Designing a minibinder against a DUF2384 domain-containing protein from Nocardioidaceae

Target sequence: MPVNELAELLRPFWSEEKVCRELALAEHELRDLEAHDDILALPTSDPTPVNIYPVEQFERADGRVRVRPALQAVFRELRATDRWTVAIAALRTAAPELDDRTPLDAARDGVAPERLAAYARRLAAEWR

Starting binder: MRPPGSRPDRARERRERNFAPLLERLARHAPGVDPRAEGSLPAAMSAVLREIVRRYPRVLLED

Predicted complex (target, then binder):
Amino acid sequence: MPVNELAELLRPFWSEEKVCRELALAEHELRDLEAHDDILALPTSDPTPVNIYPVEQFERADGRVRVRPALQAVFRELRATDRWTVAIAALRTAAPELDDRTPLDAARDGVAPERLAAYARRLAAEWR
Amino acid sequence: MRPPGSRPDRARERRERNFAPLLERLARHAPGVDPRAEGSLPAAMSAVLREIVRRYPRVLLED
């Protein structure tokens, strides 16, 4: 039985079908986002490979749902690491480089994507 | 051991301290993983998160 703490720490995630509906994507468009590191996906493999998608990466802008552009800069910098584990941990953790804010809160406060990317590069160098 | 003249380790140490509570809470849900045996905080975090996603993929989903 799942525990409430796990849901508190990590949920929510969307299925692929939900992502496609909310972002108005065809399946091949979702694959293109993944191929370009423009969306964070967590692989699962029981019993078949499927991805799940952390909801915090999305924003509603101009009546549409999209991946937050500032976080896309982070995902690209993490591509050479164990990317999704680094990204999930980073998204949940305040950083001194971001004035003790999480990357999500920093993005909401308008911190430049270049600053988030620099933080991600530092993590990538340290977290191989 | 850090090379002299490098950026001060204080930010890295504070960053690692900030990650430790998350790791401790997540590790409670990964009983097949001993985070202390992994040799570094990043390795421990990766092992714990991979075990959680392996065991509980449906719990993480929202409708």

All structures and changes in binding described here are computed by a model that assesses predicted interfaces, and none is measured.

1. What happens on changing binder arginine 7 to lysine, at a first-helix position with no steady hold on the target? The edit is computed to be favorable, and this design becomes the incumbent. Lys7 keeps the positive charge and has no steady contact either, so the contacts do not explain the gain.

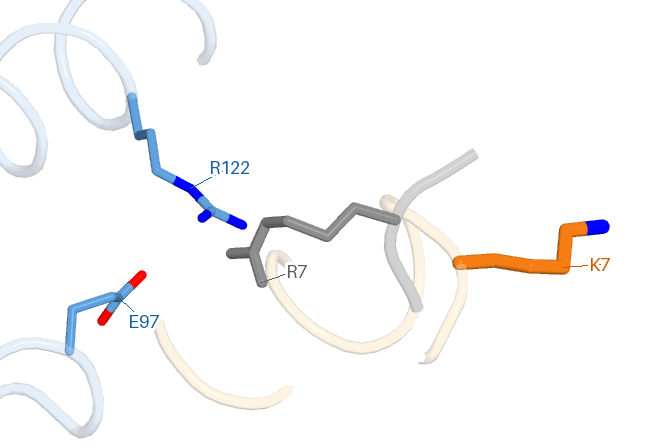
Binder arginine 7 to lysine near target Glu97 and Arg122, with the old side chain gray, the new one orange and target residues blue. Here and below, any dashes link polar atoms that lie close in one sampled model; the text counts only contacts that most of the models share.

2. In the binder's second helix, Val53 rests against target Trp84. How does valine 53 to isoleucine fare? Predicted affinity is about the same, so the incumbent stays. The longer side chain reaches target Leu42 as well as Trp84, suggesting room for an extra carbon but little reward for it.

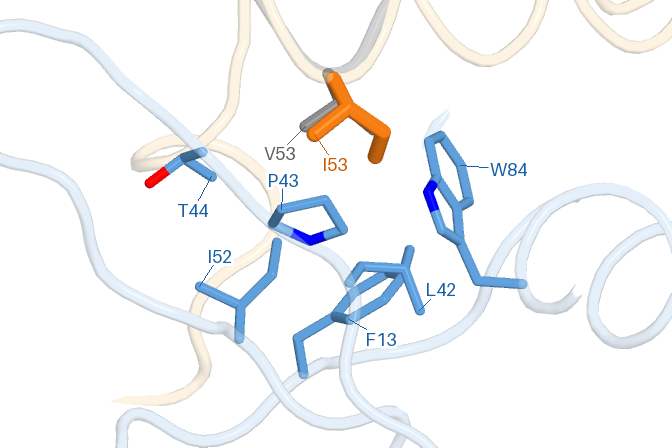
Valine 53 to isoleucine, with target residues including Leu42 and Trp84.

3. Binder His29, in the first helix, hydrogen bonds to target Glu5 and touches Leu6. Binder Leu49, in the second, lies against target Trp84, Thr85 and Ile88, while the terminal Asp63 has no steady partner. What comes of histidine 29 to phenylalanine, leucine 49 to isoleucine and aspartate 63 to asparagine? The set is expected to reduce affinity and is dropped. Phe29 adds target Pro2 but cannot make the hydrogen bond, Ile49 keeps the same neighbors, and Asn63 grazes target Lys18. Binder Arg25 also loses its salt bridge to target Glu8. No single edit can be blamed.

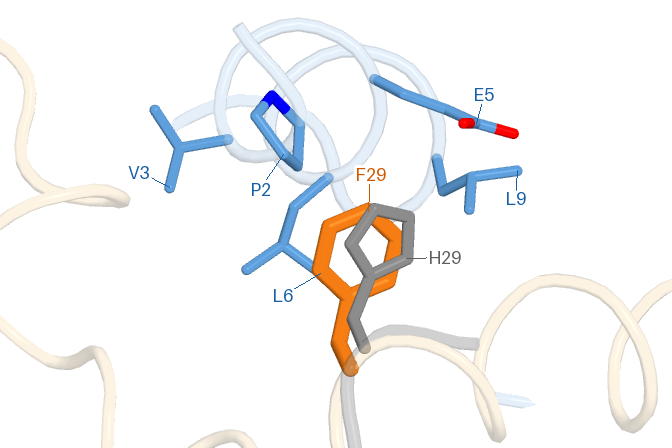
Histidine 29 to phenylalanine, with target Pro2, Val3, Glu5, Leu6 and Leu9.

4. What if histidine 29 to phenylalanine and aspartate 63 to asparagine come instead with proline 21 to alanine, at a first-helix position with no steady target contact? This combination is superior by the score and becomes the incumbent. Phe29 lies against target Glu5 and Leu6, while Ala21 and Asn63 have no steady partners. Elsewhere, binder Ala11 meets target Pro96 and binder Ser46 hydrogen bonds to target Thr85, though the Glu8 salt bridge again disappears. Alanine suits a helix better than proline, which may help, but that edit is not tested alone.

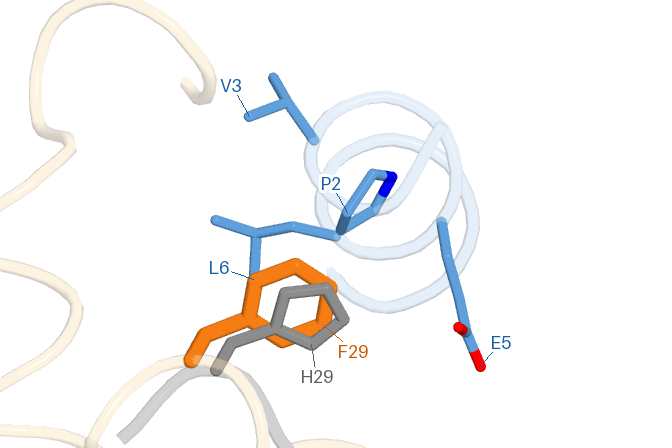
Histidine 29 to phenylalanine, with target Pro2, Val3, Glu5 and Leu6.

5. Binder Ala11 touches target Pro96, binder Arg25 pairs with target Glu5 and leans on Leu9, and binder Val53 now meets target Leu42, Thr44 and Trp84. What follows from alanine 11 to valine, arginine 25 to isoleucine and valine 53 to alanine? Expected affinity falls sharply, and the edits are discarded. The model cannot place this binder reliably. Removing a salt bridge and shrinking a packed side chain are both plausible causes.

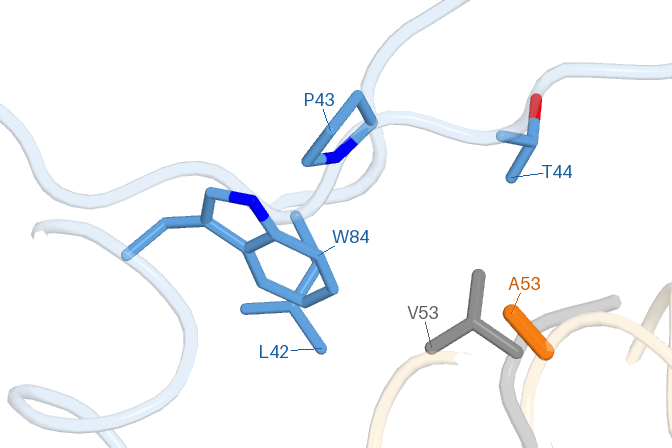
Valine 53 to alanine, overlaid on the earlier pose, with target Leu42, Pro43, Thr44 and Trp84.

6. Binder Leu26, in the first helix, nestles against target Leu9 and Leu10. What is the effect of leucine 26 to lysine? It is computed to be strongly unfavorable and is not kept. Lys26 retains only Leu9, the binder shifts, and the salt bridge from binder Arg25 to target Glu5 breaks. A charged group probably sits poorly on this greasy patch.

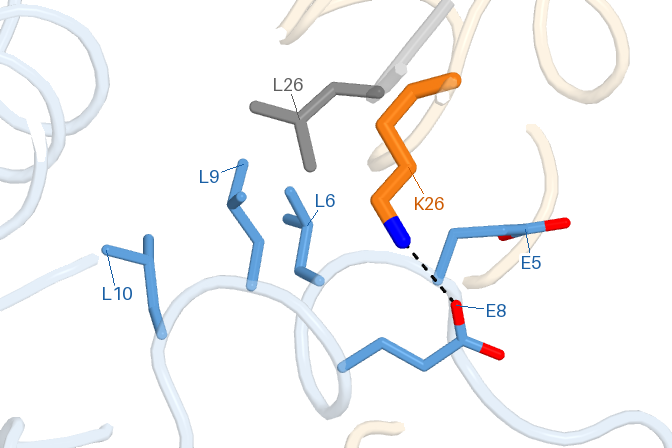
Leucine 26 to lysine, with target Glu5, Leu6, Glu8, Leu9 and Leu10.

7. In the binder's tail, Glu62 touches target Pro12 and Trp14 and makes a backbone hydrogen bond with Phe13. How does glutamate 62 to lysine do alongside alanine 11 to lysine and leucine 26 to methionine, beside target Pro96 and the Leu9–Leu10 pair respectively? The result is far inferior by the score, and the incumbent stands. In a shifted pose, Lys11 adds target Glu97, Met26 trades Leu10 for Ile88, and Lys62 only brushes the target, without the backbone bond. Either the altered packing or the loosened tail could be responsible.

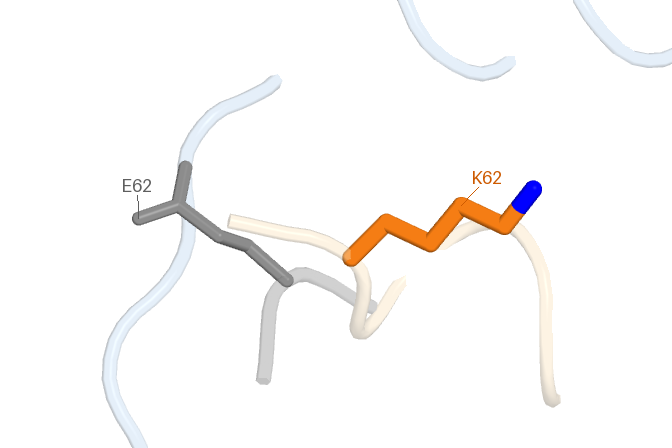
Glutamate 62 to lysine, with the old binder overlaid on the new pose and no target residue near enough to draw.

8. Binder Leu49 now sits against target Leu10 and Thr85. Where does leucine 49 to glutamine lead? It is expected to reduce affinity greatly and is rejected. No trustworthy binding arrangement emerges. Glutamine is similar in size but polar, and its amide likely lacks hydrogen-bond partners in these largely nonpolar surroundings.

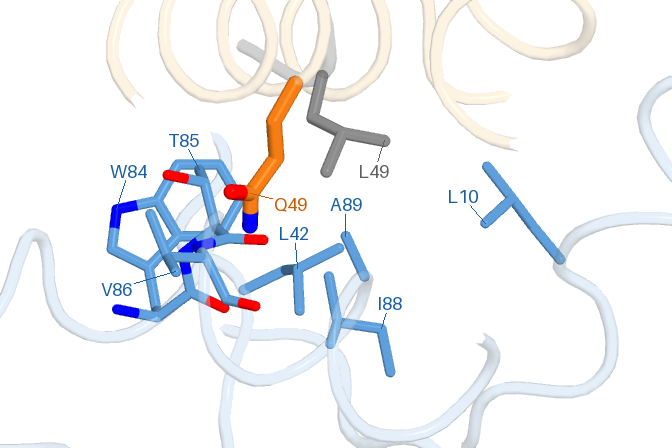
Leucine 49 to glutamine, overlaid on the earlier pose, with target residues including Leu10, Trp84, Thr85 and Ile88.

9. Binder Arg25 offers both a charge to target Glu5 and a nonpolar stem to Leu9. What does arginine 25 to phenylalanine do? The edit is computed to be highly unfavorable, leaving the incumbent in place. The binder's position becomes uncertain. A ring could cover a leucine but cannot form a salt bridge, which suggests that the charge matters.

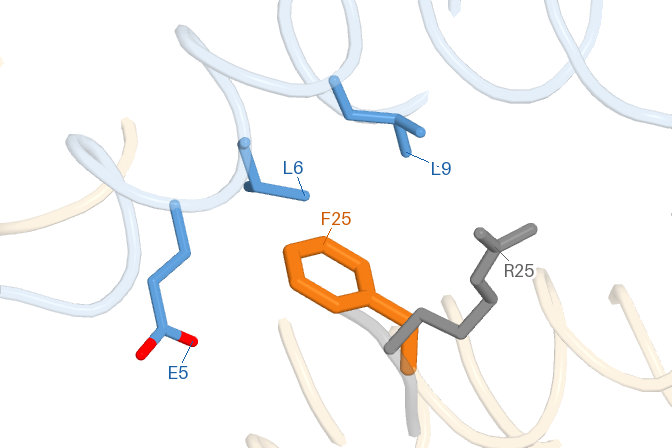
Arginine 25 to phenylalanine, with target Glu5, Leu6 and Leu9.

10. And what of arginine 25 to aspartate, at the same binder position facing target Glu5 and Leu9? Predicted affinity drops steeply, and the edit is set aside. Again the model finds no dependable placement. Aspartate is short and would probably repel Glu5, consistent with a need for a long, positive side chain here.

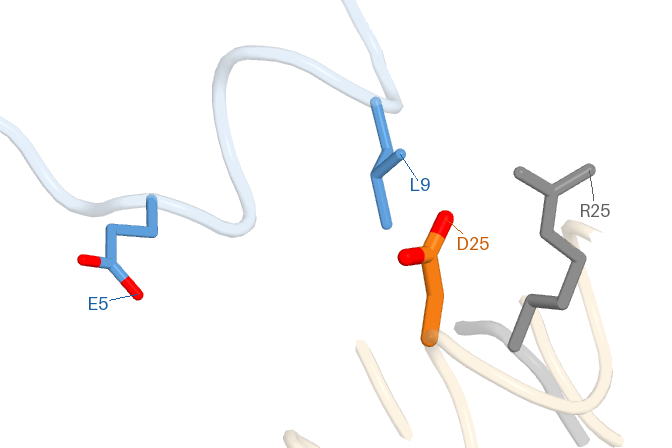
Arginine 25 to aspartate, with target Glu5 and Leu9.

11. Binder Pro8, in the first helix, grazes target Arg122. In the second, binder Ser46 hydrogen bonds to target Asp82 and Thr85, and binder Ile52 touches target Leu6. How do proline 8 to alanine, serine 46 to threonine and isoleucine 52 to valine fare? Together they are inferior by the score and are not adopted. Ala8 has no steady contact, Thr46 bonds to Thr85 but not Asp82, and the smaller Val52 still meets Leu6. Small losses may add up, though their shares are unknown.

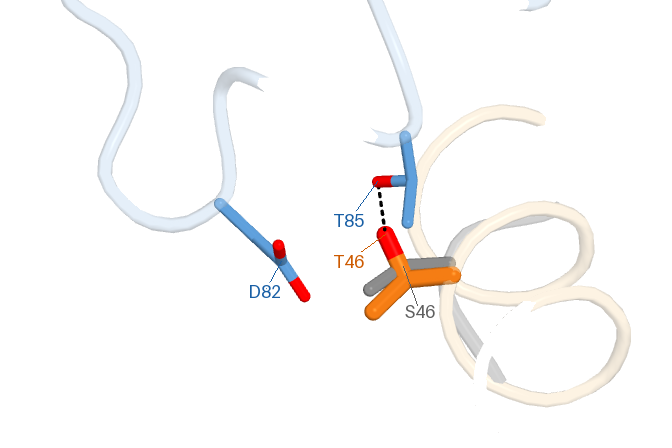
Serine 46 to threonine, with target Asp82 and Thr85.

12. What does leucine 26 to glutamate bring to the binder's contact with target Leu9 and Leu10? A large loss of affinity is expected, so Leu26 stays. Glu26 keeps only Leu9, the pose moves, and binder Phe29 comes away from target Leu6. Since both charges fare badly, the site appears to prefer a hydrophobic side chain.

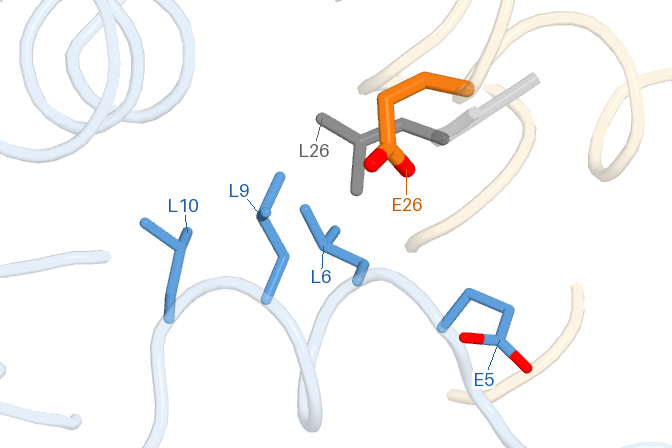
Leucine 26 to glutamate, with target Glu5, Leu6, Leu9 and Leu10.

13. Binder Phe29 touches target Glu5 and Leu6, binder Leu49 meets target Leu10 and Thr85, and binder Asn63 has no steady partner. What results from phenylalanine 29 to histidine, leucine 49 to isoleucine and asparagine 63 to aspartate? The combination is computed to be roughly neutral, and the incumbent remains. His29 regains its hydrogen bond to Glu5, Ile49 exchanges Leu10 for target Leu42, and Asp63 stays free. Binder Arg25 recovers target Glu8, while binder Val59 loses target Leu6 and Ala7, so gains and losses may cancel.

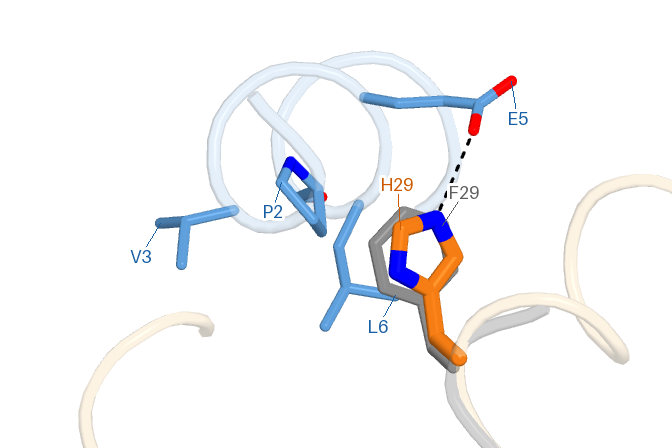
Phenylalanine 29 to histidine, with target Pro2, Val3, Glu5 and Leu6.

14. How does leucine 26 to valine, a smaller hydrophobic residue, play out against target Leu9 and Leu10? It is expected to reduce affinity, less severely than the charged replacements, and is not retained. Binder Val26 touches Leu9 but misses Leu10. Leucine's reach and shape seem to count along with its nonpolar character.

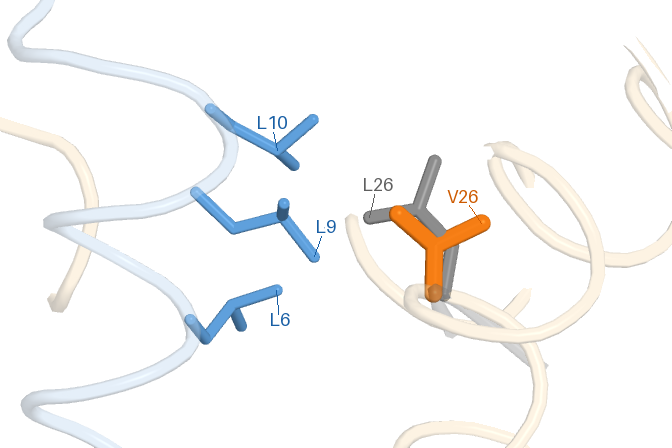
Leucine 26 to valine, with target Leu6, Leu9 and Leu10.

15. In the binder's second helix, Arg50 forms a salt bridge with target Asp82 and lies against Trp84. What happens with arginine 50 to tyrosine? The variant is much inferior by the score and goes no further. Its placement is unreliable. Tyrosine cannot supply the charge pairing, and its rigid ring may fit less easily beside Trp84.

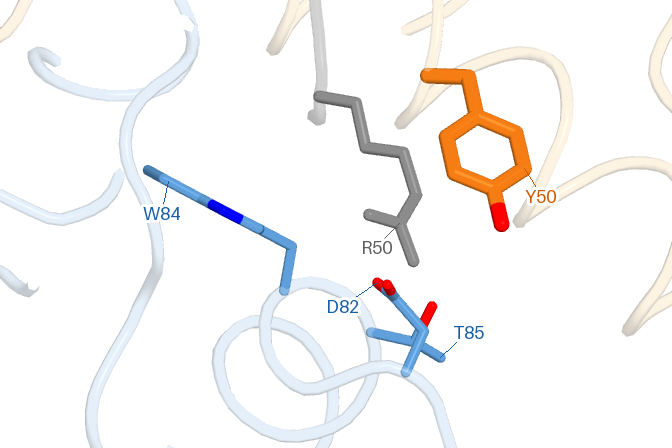
Arginine 50 to tyrosine, with target Asp82, Trp84 and Thr85.

16. In the binder's tail, Leu60 touches target Leu10, Phe13 and Ile52, and both it and Glu62 make backbone hydrogen bonds with Phe13. What follows from leucine 60 to asparagine and glutamate 62 to lysine, plus arginine 25 to leucine opposite target Glu5? The set is computed to be very unfavorable and is dropped. No convincing complex is predicted. Losing Arg25 could suffice, judging from steps 9 and 10, so little can be concluded about the tail.

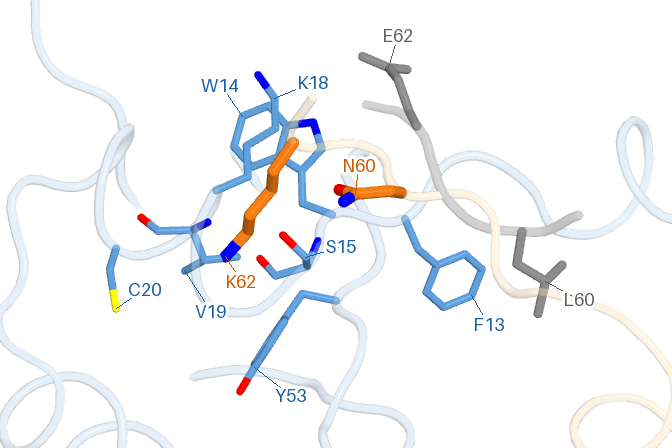
Leucine 60 to asparagine and glutamate 62 to lysine, overlaid on the earlier pose, with target residues including Phe13, Trp14 and Ser15.

17. Binder Phe29 covers target Glu5 and Leu6, binder Arg50 engages target Asp82 and Trp84, and binder Glu62 runs along target Pro12 to Trp14. What comes of phenylalanine 29 to alanine, arginine 50 to valine and glutamate 62 to glutamine? They are expected to reduce affinity substantially, and the incumbent holds. The model cannot settle on a pose. Removing Arg50 is a suspect, given step 15, but the other edits may contribute.

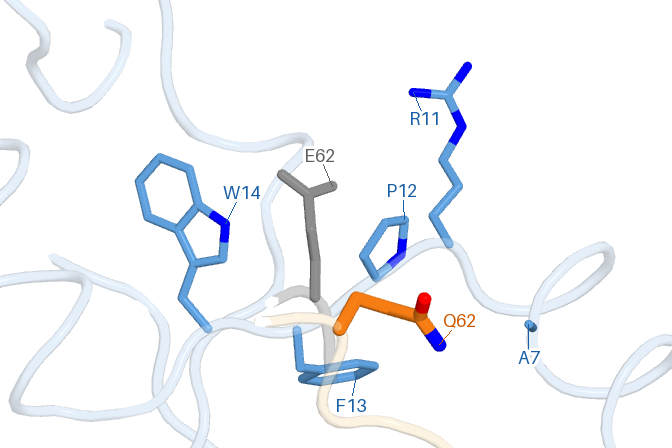
Glutamate 62 to glutamine, with target Ala7, Arg11, Pro12, Phe13 and Trp14.

18. Binder Ala11 touches target Pro96, binder Leu49 meets target Leu10 and Thr85, and binder Leu60 lies against target Leu10, Phe13 and Ile52. How do alanine 11 to glutamate, leucine 49 to isoleucine and leucine 60 to alanine fare? They are expected to enhance affinity, and this design becomes the incumbent. Glu11 touches target Pro96 and Glu97, despite the like charge, Ile49 meets target Leu6, Trp84 and Thr85, and Ala60 only skims Phe13. Binder Phe19 and Leu22 both leave target Ala89 and reach Ile88. This repacking may help, but no edit can be credited alone.

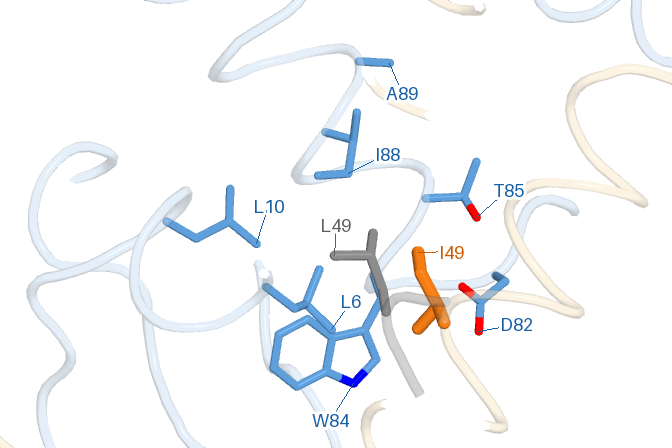
Leucine 49 to isoleucine, with target residues including Leu6, Leu10, Trp84 and Thr85.

The design from step 18 is the best overall. It carries the edits of steps 1, 4 and 18, is far superior to the start by the score, and has a confidently predicted interface.

Final binder: MRPPGSKPDRERERRERNFAALLERLARFAPGVDPRAEGSLPAAMSAVIREIVRRYPRVALEN

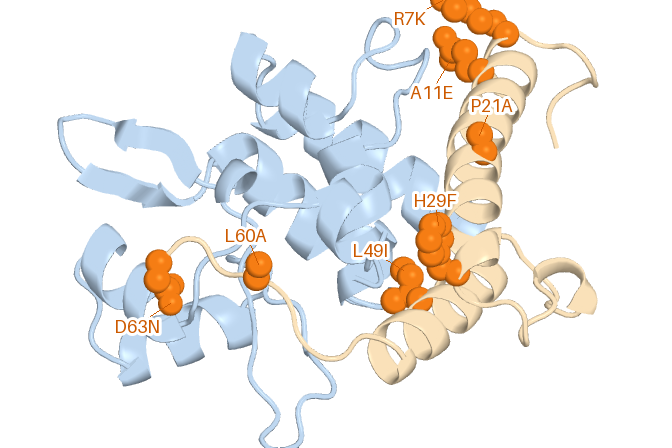
The final complex, with the target pale blue, the binder pale orange and side chains that differ from the start shown as orange spheres.

The predictions favor a hydrophobic center, with binder Phe19, Leu22, Leu26, Met45 and Ile49 covering target Leu6, Leu9, Trp84, Thr85 and Ile88. At binder position 26, leucine beats valine and does far better than either charge. Position 49 accommodates leucine or, in some combinations, isoleucine, but not glutamine. Position 53 accepts valine or isoleucine.

Around this center, the predictions favor positive side chains facing the target's acids. Binder Arg25 pairs with target Glu5, and every design lacking it fares badly. Binder Arg50 also seems worth keeping, although its Asp82 salt bridge is not seen in the final model. Binder Arg14 pairs with target Asp100, and binder Arg15 with target Glu97 and Glu126, though neither is tested by an edit.

The binder's tail lies along target Phe13 to Ser15, held by Val59, Leu61 and the backbone of Glu62, and position 60 can be as small as alanine in the final combination. Overall, the predictions argue against putting polar or charged groups in the hydrophobic center, shortening binder Leu26, or replacing binder Arg25 or Arg50 with side chains that lack a positive charge.